Q: The target is the ribosomal protein S18 acetylase RimI-like enzyme from Halomonas.

Target sequence: MSQPQVGVWHASRAELARRGRLVRDLVREEQARQQGTLIQGINLEAYLDRILARDEFVLLEVEGRLCGFCAFYIHDLTLDSAFITLLLLAPEVRGCGLCRQVLAGVAEVARHRGFEYLTLWGRHDRVDTLRLYQRMGFRALASSDCGEVFMRMAIIERSPLAMTPVPAPAVS

Starting minibinder: MNPEEQRQFDDLARQFRERLERFKRNPSEGRLSKIADIAKEIQNFEAETGSDEAFYLFMEALRAIDDAIAALQ

A: All structures and outcomes here are model predictions, so experiments might show something different.

Q: What does F58M+D66E do to the binder?

A: Predicted binding is essentially unchanged, so the starting design remains the current lead. In the binder's third helix, Glu66 reaches farther than aspartate, hydrogen-bonding to target Ser81 and forming a salt bridge with Arg152. Met58, however, loses phenylalanine's contact with target Phe83. The gain and loss may cancel.

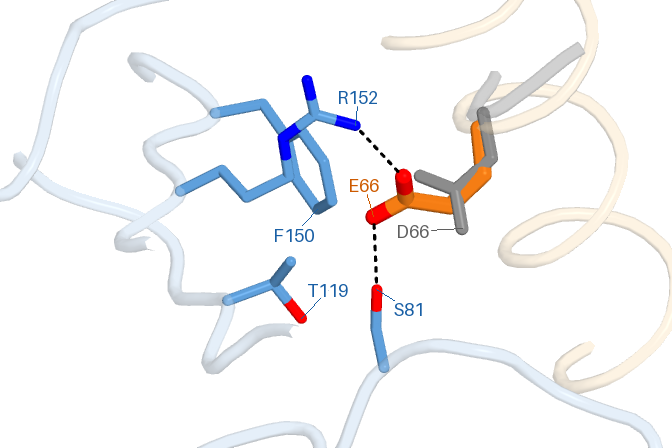
D66E near target Ser81, Phe150 and Arg152, with the old side chain gray, the new one orange and target residues blue. Throughout, dashed lines are the polar contacts of just the one model drawn; a bond that most other predictions lack is treated as absent in the text.

Q: How does E46Q+D52R+F55L fare?

A: It underperforms in silico and is dropped. Binder Glu46, in the second helix, forms salt bridges with target Arg50 and Arg54, Asp52 grazes Arg50, and Phe55 lies against Arg54 and Tyr73. The candidate cannot be placed reliably, so its contacts are unknown, though Arg52 could be repelled by those arginines.

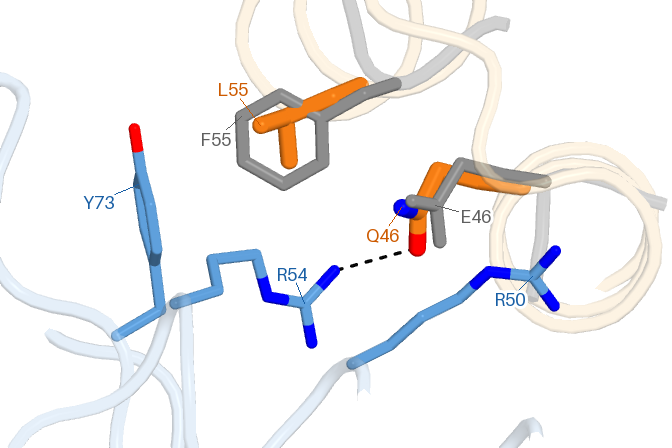
F55L and E46Q beside target Arg50, Arg54 and Tyr73.

Q: What about K40W+D66Q?

A: This pair is predicted to strengthen binding and becomes the current lead. Binder Trp40, in the second helix, touches target Trp121, Cys146 and Glu148, as lysine did. Gln66 turns a marginal contact into hydrogen bonds with target Ser81 and Arg152 while resting against Phe150. Its longer reach plausibly helps, but neither replacement is isolated.

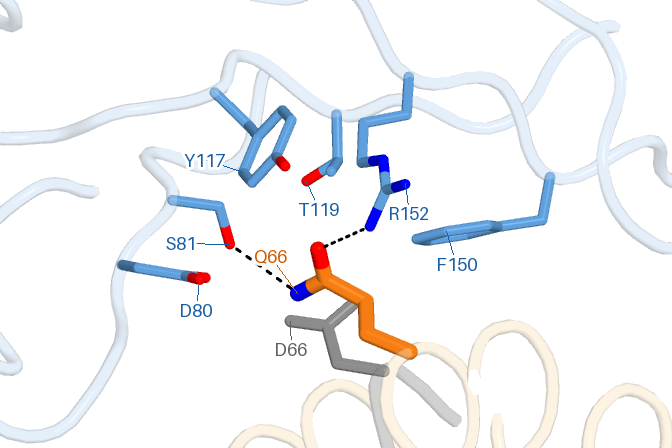
D66Q among target Ser81, Phe150 and Arg152.

Q: And E46D+I65K?

A: The candidate is predicted to destabilize the complex severely and is rejected. With no dependable binding arrangement, the cause is uncertain. Binder Asp46 is shorter than the glutamate that reaches target Arg50 and Arg54, and Lys65 puts a charge where isoleucine meets the nonpolar ring of target Phe150.

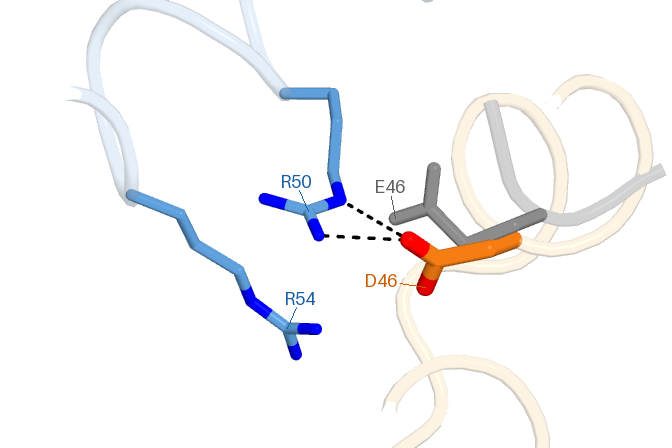
E46D next to target Arg50 and Arg54.

Q: What happens with A36L+Y56N?

A: It outperforms the current lead in silico and takes over. Binder Ala36, in the second helix, only skims the target, whereas leucine settles against Trp121, Ala142, Ser143 and Ser144. Neighboring binder Asp37 gains hydrogen bonds too. Neither tyrosine nor asparagine at 56 makes lasting contact here, so better filling at 36 is the likelier explanation.

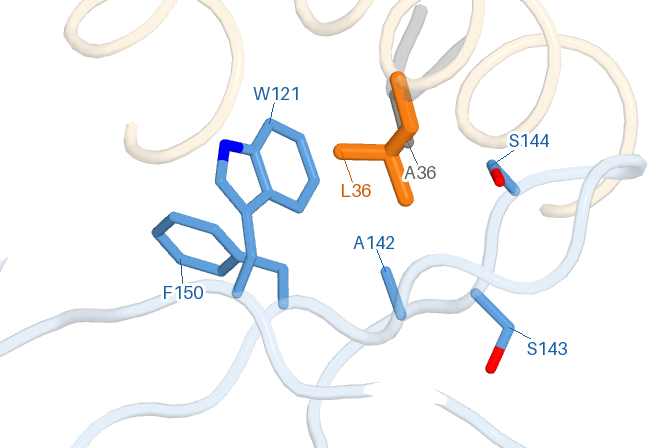
A36L with target Trp121, Ala142, Ser143 and Ser144.

Q: How does F55I+Q66D compare?

A: Binding is predicted to weaken sharply, so the current lead stays. Binder Ile55 still meets target Arg54 and Tyr73, though without an aromatic face. Asp66 hydrogen-bonds to target Ser81 but gives up glutamine's contacts with Phe150 and Arg152, perhaps because it is too short. Either replacement could be responsible.

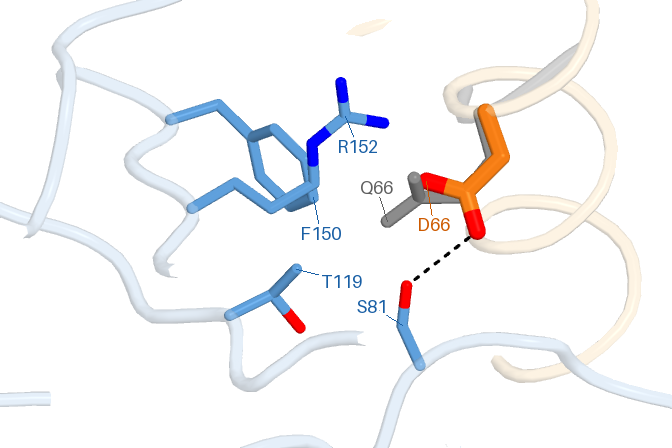
Q66D near target Ser81, Phe150 and Arg152.

Q: What is the effect of D37Q+D52Y?

A: The two designs perform about equally in silico, and neither replacement is kept. Binder Gln37 removes a negative charge near target Asp145 and touches Cys146, but forfeits aspartate's hydrogen bonds to Ser144 and the adjoining backbone. Binder Tyr52 trades salt bridges to target Arg50 and Arg54 for a glancing contact. Reduced repulsion may offset these losses.

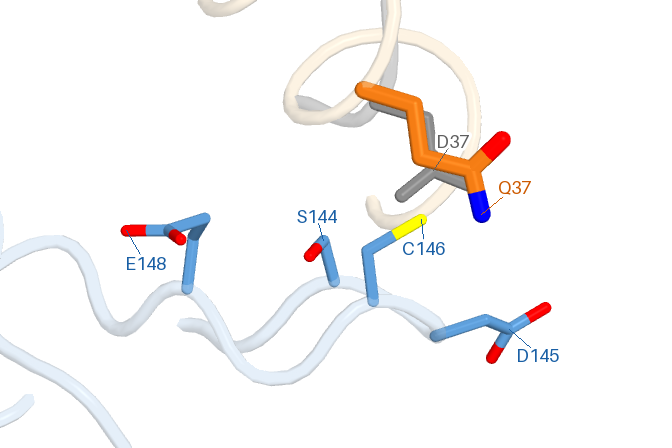
D37Q beside target Ser144, Asp145 and Cys146.

Q: What does A47F do?

A: It is predicted to stabilize the complex greatly, giving a new current lead. Binder Ala47, late in the second helix, hardly reaches the target, while phenylalanine nestles among target Ile42, Tyr47, Arg50 and Thr85. This lone replacement earns the credit, probably because its ring buries a largely nonpolar patch that alanine leaves open.

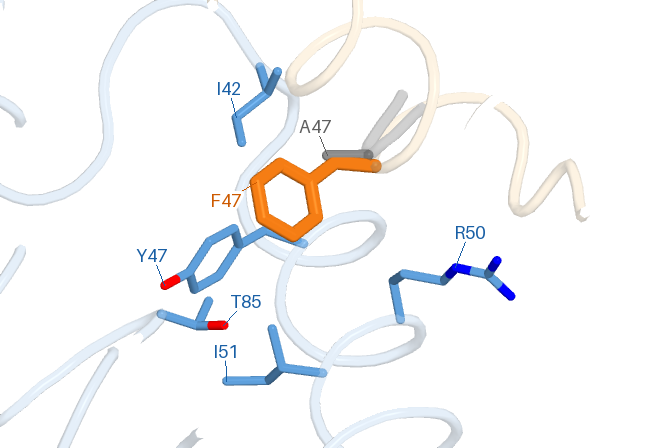
A47F among target Ile42, Tyr47, Arg50 and Thr85.

Q: And W40K+M59F?

A: Predicted binding holds level, and the current lead stands. Binder Lys40 keeps tryptophan's contacts with target Trp121 and Glu148, minus the hydrogen bond to Glu148. In the third helix, Phe59 touches target Tyr73 and Leu79, where methionine touches Tyr73, His75, Leu77 and Thr78. The ring seems to shift contacts without improving them.

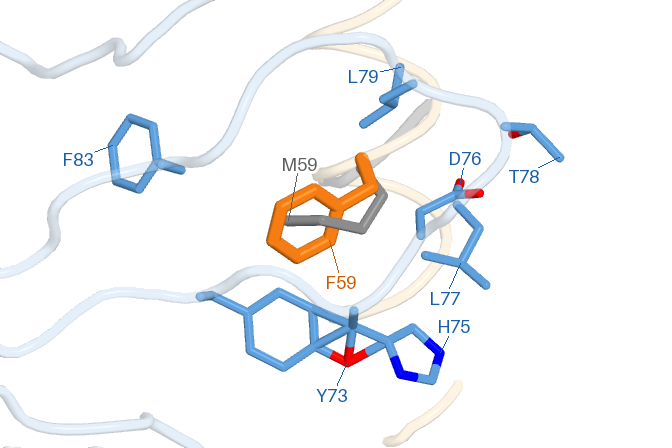
M59F near target Tyr73, His75, Leu77, Thr78 and Leu79.

Q: How about L36F+D52R+D67N?

A: This candidate underperforms badly in silico and is discarded. Binder Phe36 reaches target Phe150 but leaves Ser143 and Ser144, and nearby binder Ser33 loses its hydrogen bonds to target Asp145. Binder Arg52 abandons the salt bridges to target Arg50 and Arg54, while position 67 stays out of contact. Excess bulk and charge reversal are both plausible causes.

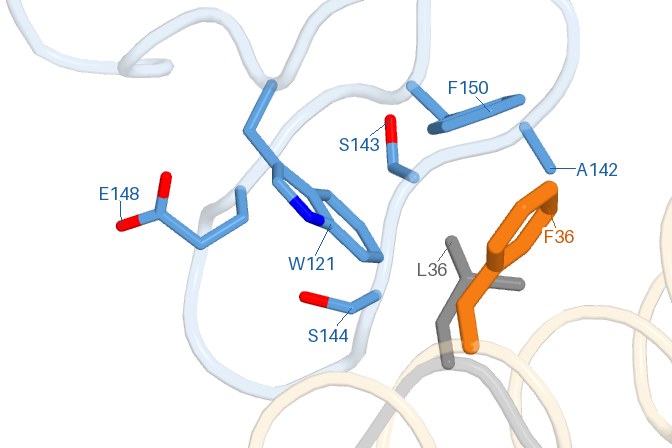
L36F with target Trp121, Ala142, Ser143, Ser144 and Phe150.

Q: What comes of Q8E+W40K?

A: The modelled complex is about as stable as before, so the pair is not adopted. Binder position 8, in the first helix, has no persistent target contact with either residue. Lys40 again lies against target Trp121 and Glu148, suggesting that its long side chain can stand in for tryptophan.

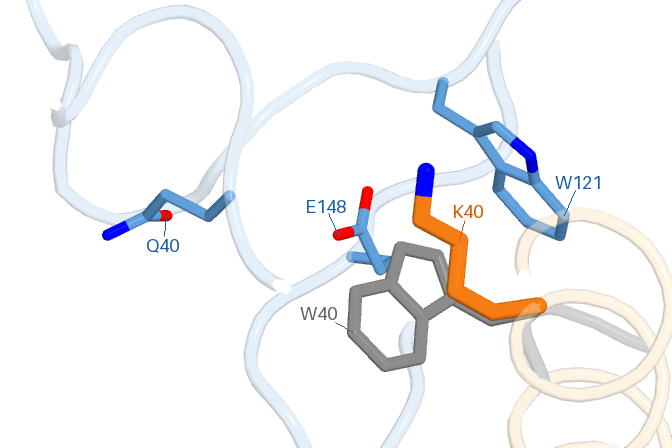
W40K beside target Trp121 and Glu148.

Q: What about W40K+E46F+M59F?

A: Together they are predicted to strengthen binding, and this becomes the current lead. Binder Phe46 exchanges glutamate's salt bridge to target Arg50 for contact with Arg50 and Arg54, and the binder backbone at 47 to 49 gains hydrogen bonds to Arg50. Lys40 stays by target Trp121 and Glu148, while Phe59 meets target Tyr73, His75, Thr78 and Phe83. Since W40K+M59F alone makes no difference, E46F appears to tip the balance in this combination.

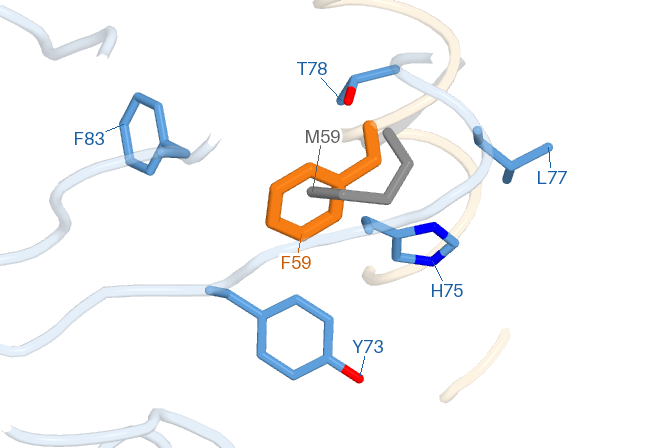
M59F among target Tyr73, His75, Thr78 and Phe83.

Q: How does S33Y+K40N+T49D do?

A: A large loss of binding is predicted, and the candidate is set aside. In the binder's second helix, Ser33 hydrogen-bonds to the backbone of target Ser143 and to Asp145, while bulky tyrosine merely leans on Ser143. Asn40 touches target Cys146 instead of Trp121 and Glu148. Asp49 preserves the backbone bond to target Arg50, so the other replacements look more suspect.

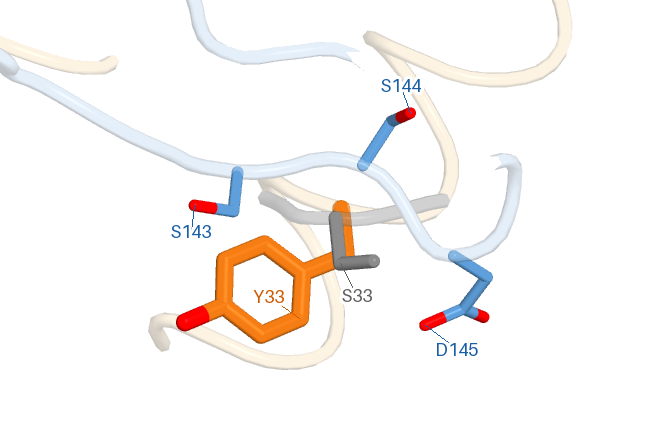
S33Y next to target Ser143, Ser144 and Asp145.

Q: And D37S+F58N?

A: It is predicted to destabilize the complex, leaving the current lead in place. Binder Ser37 loses aspartate's hydrogen bond to target Ser144, and the small, polar Asn58 loses phenylalanine's contacts with target Phe83 and Trp121. Both losses could contribute.

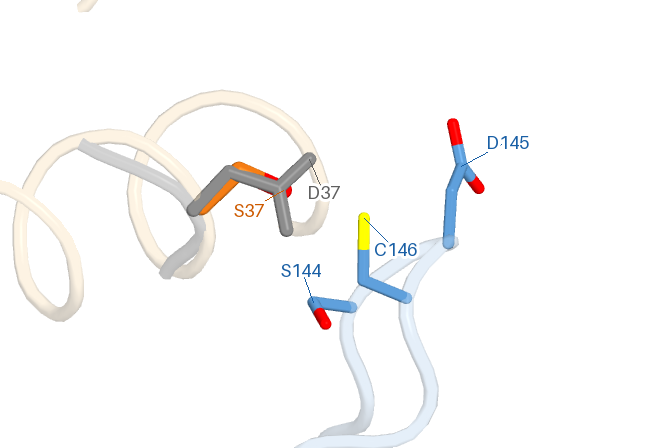
D37S near target Ser144, Asp145 and Cys146.

Q: What does F58Y+I65W change?

A: In silico it underperforms by a wide margin and is not kept. Binder Tyr58 hydrogen-bonds to target Trp121 but loses phenylalanine's close fit against that ring and Phe83. Trp65 adds target Leu141 to isoleucine's Phe150 contact, yet binder residues 32, 33 and 36 lose contacts with the target's 142 to 145 stretch. The added bulk may displace the second helix.

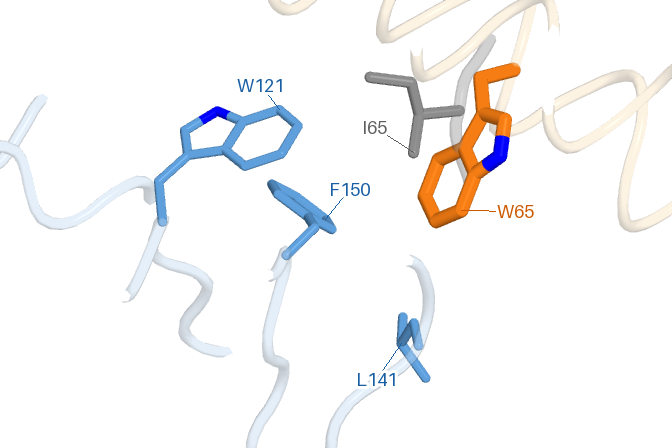
I65W with target Trp121, Leu141 and Phe150.

Q: What happens with F46Q?

A: Predicted binding stays much the same, and phenylalanine is retained. Binder Gln46 only brushes target Arg50 and Arg54, so the ring's contact seems dispensable. The earlier gain may owe more to removing glutamate than to adding a ring, though the contacts do not settle this.

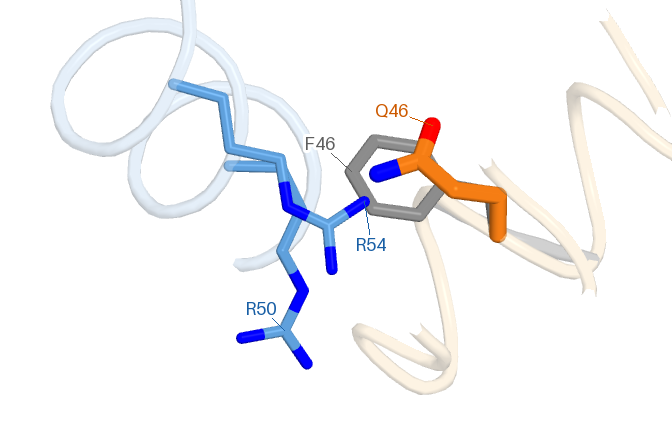
F46Q beside target Arg50 and Arg54.

Q: Which design is best overall?

A: The one formed by W40K+E46F+M59F, which far outperforms the start in silico and has a confidently modelled interface. Relative to the start, it carries A36L+E46F+A47F+Y56N+M59F+D66Q, with position 40 back to lysine.

Final sequence: MNPEEQRQFDDLARQFRERLERFKRNPSEGRLSKILDIAKEIQNFFFETGSDEAFNLFFEALRAIQDAIAALQ

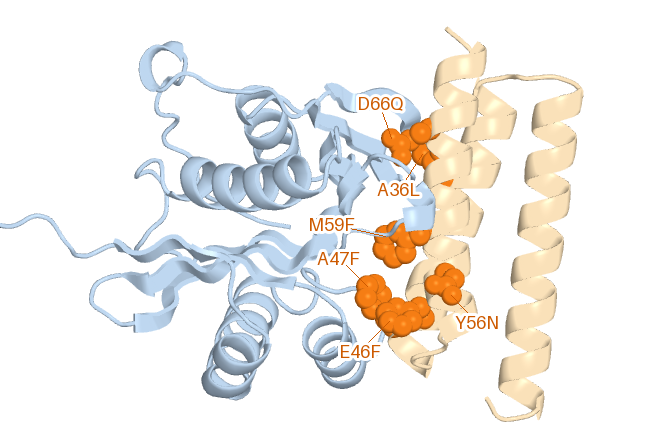
The whole final complex, with the target pale blue, the binder pale orange and side chains that differ from the start as orange spheres.

Q: What does this target want from a binder?

A: The predictions favor well-fitted nonpolar side chains on the second and third helices. The clearest case is binder Phe47, against target Ile42, Tyr47, Arg50 and Thr85. With less direct evidence, they favor Leu36 by target Trp121, Phe55 by Tyr73, Phe58 by Phe83 and Trp121, and Ile65 by Phe150.

For polar contacts, they favor small binder Ser33 near target Asp145, Gln66 reaching target Ser81 and Arg152, and Asp52 facing target Arg54, although tyrosine appears tolerated at 52. Binder position 40 accepts lysine or tryptophan, 46 phenylalanine or glutamine, and 59 methionine or phenylalanine.

The predictions argue against greater bulk at binder positions 33, 36 and 65, positive charge at 52 or 65, aspartate at 46 or 66, loss of the ring at 55, and polar residues at 58. These warnings all come from combined replacements, so each is tentative.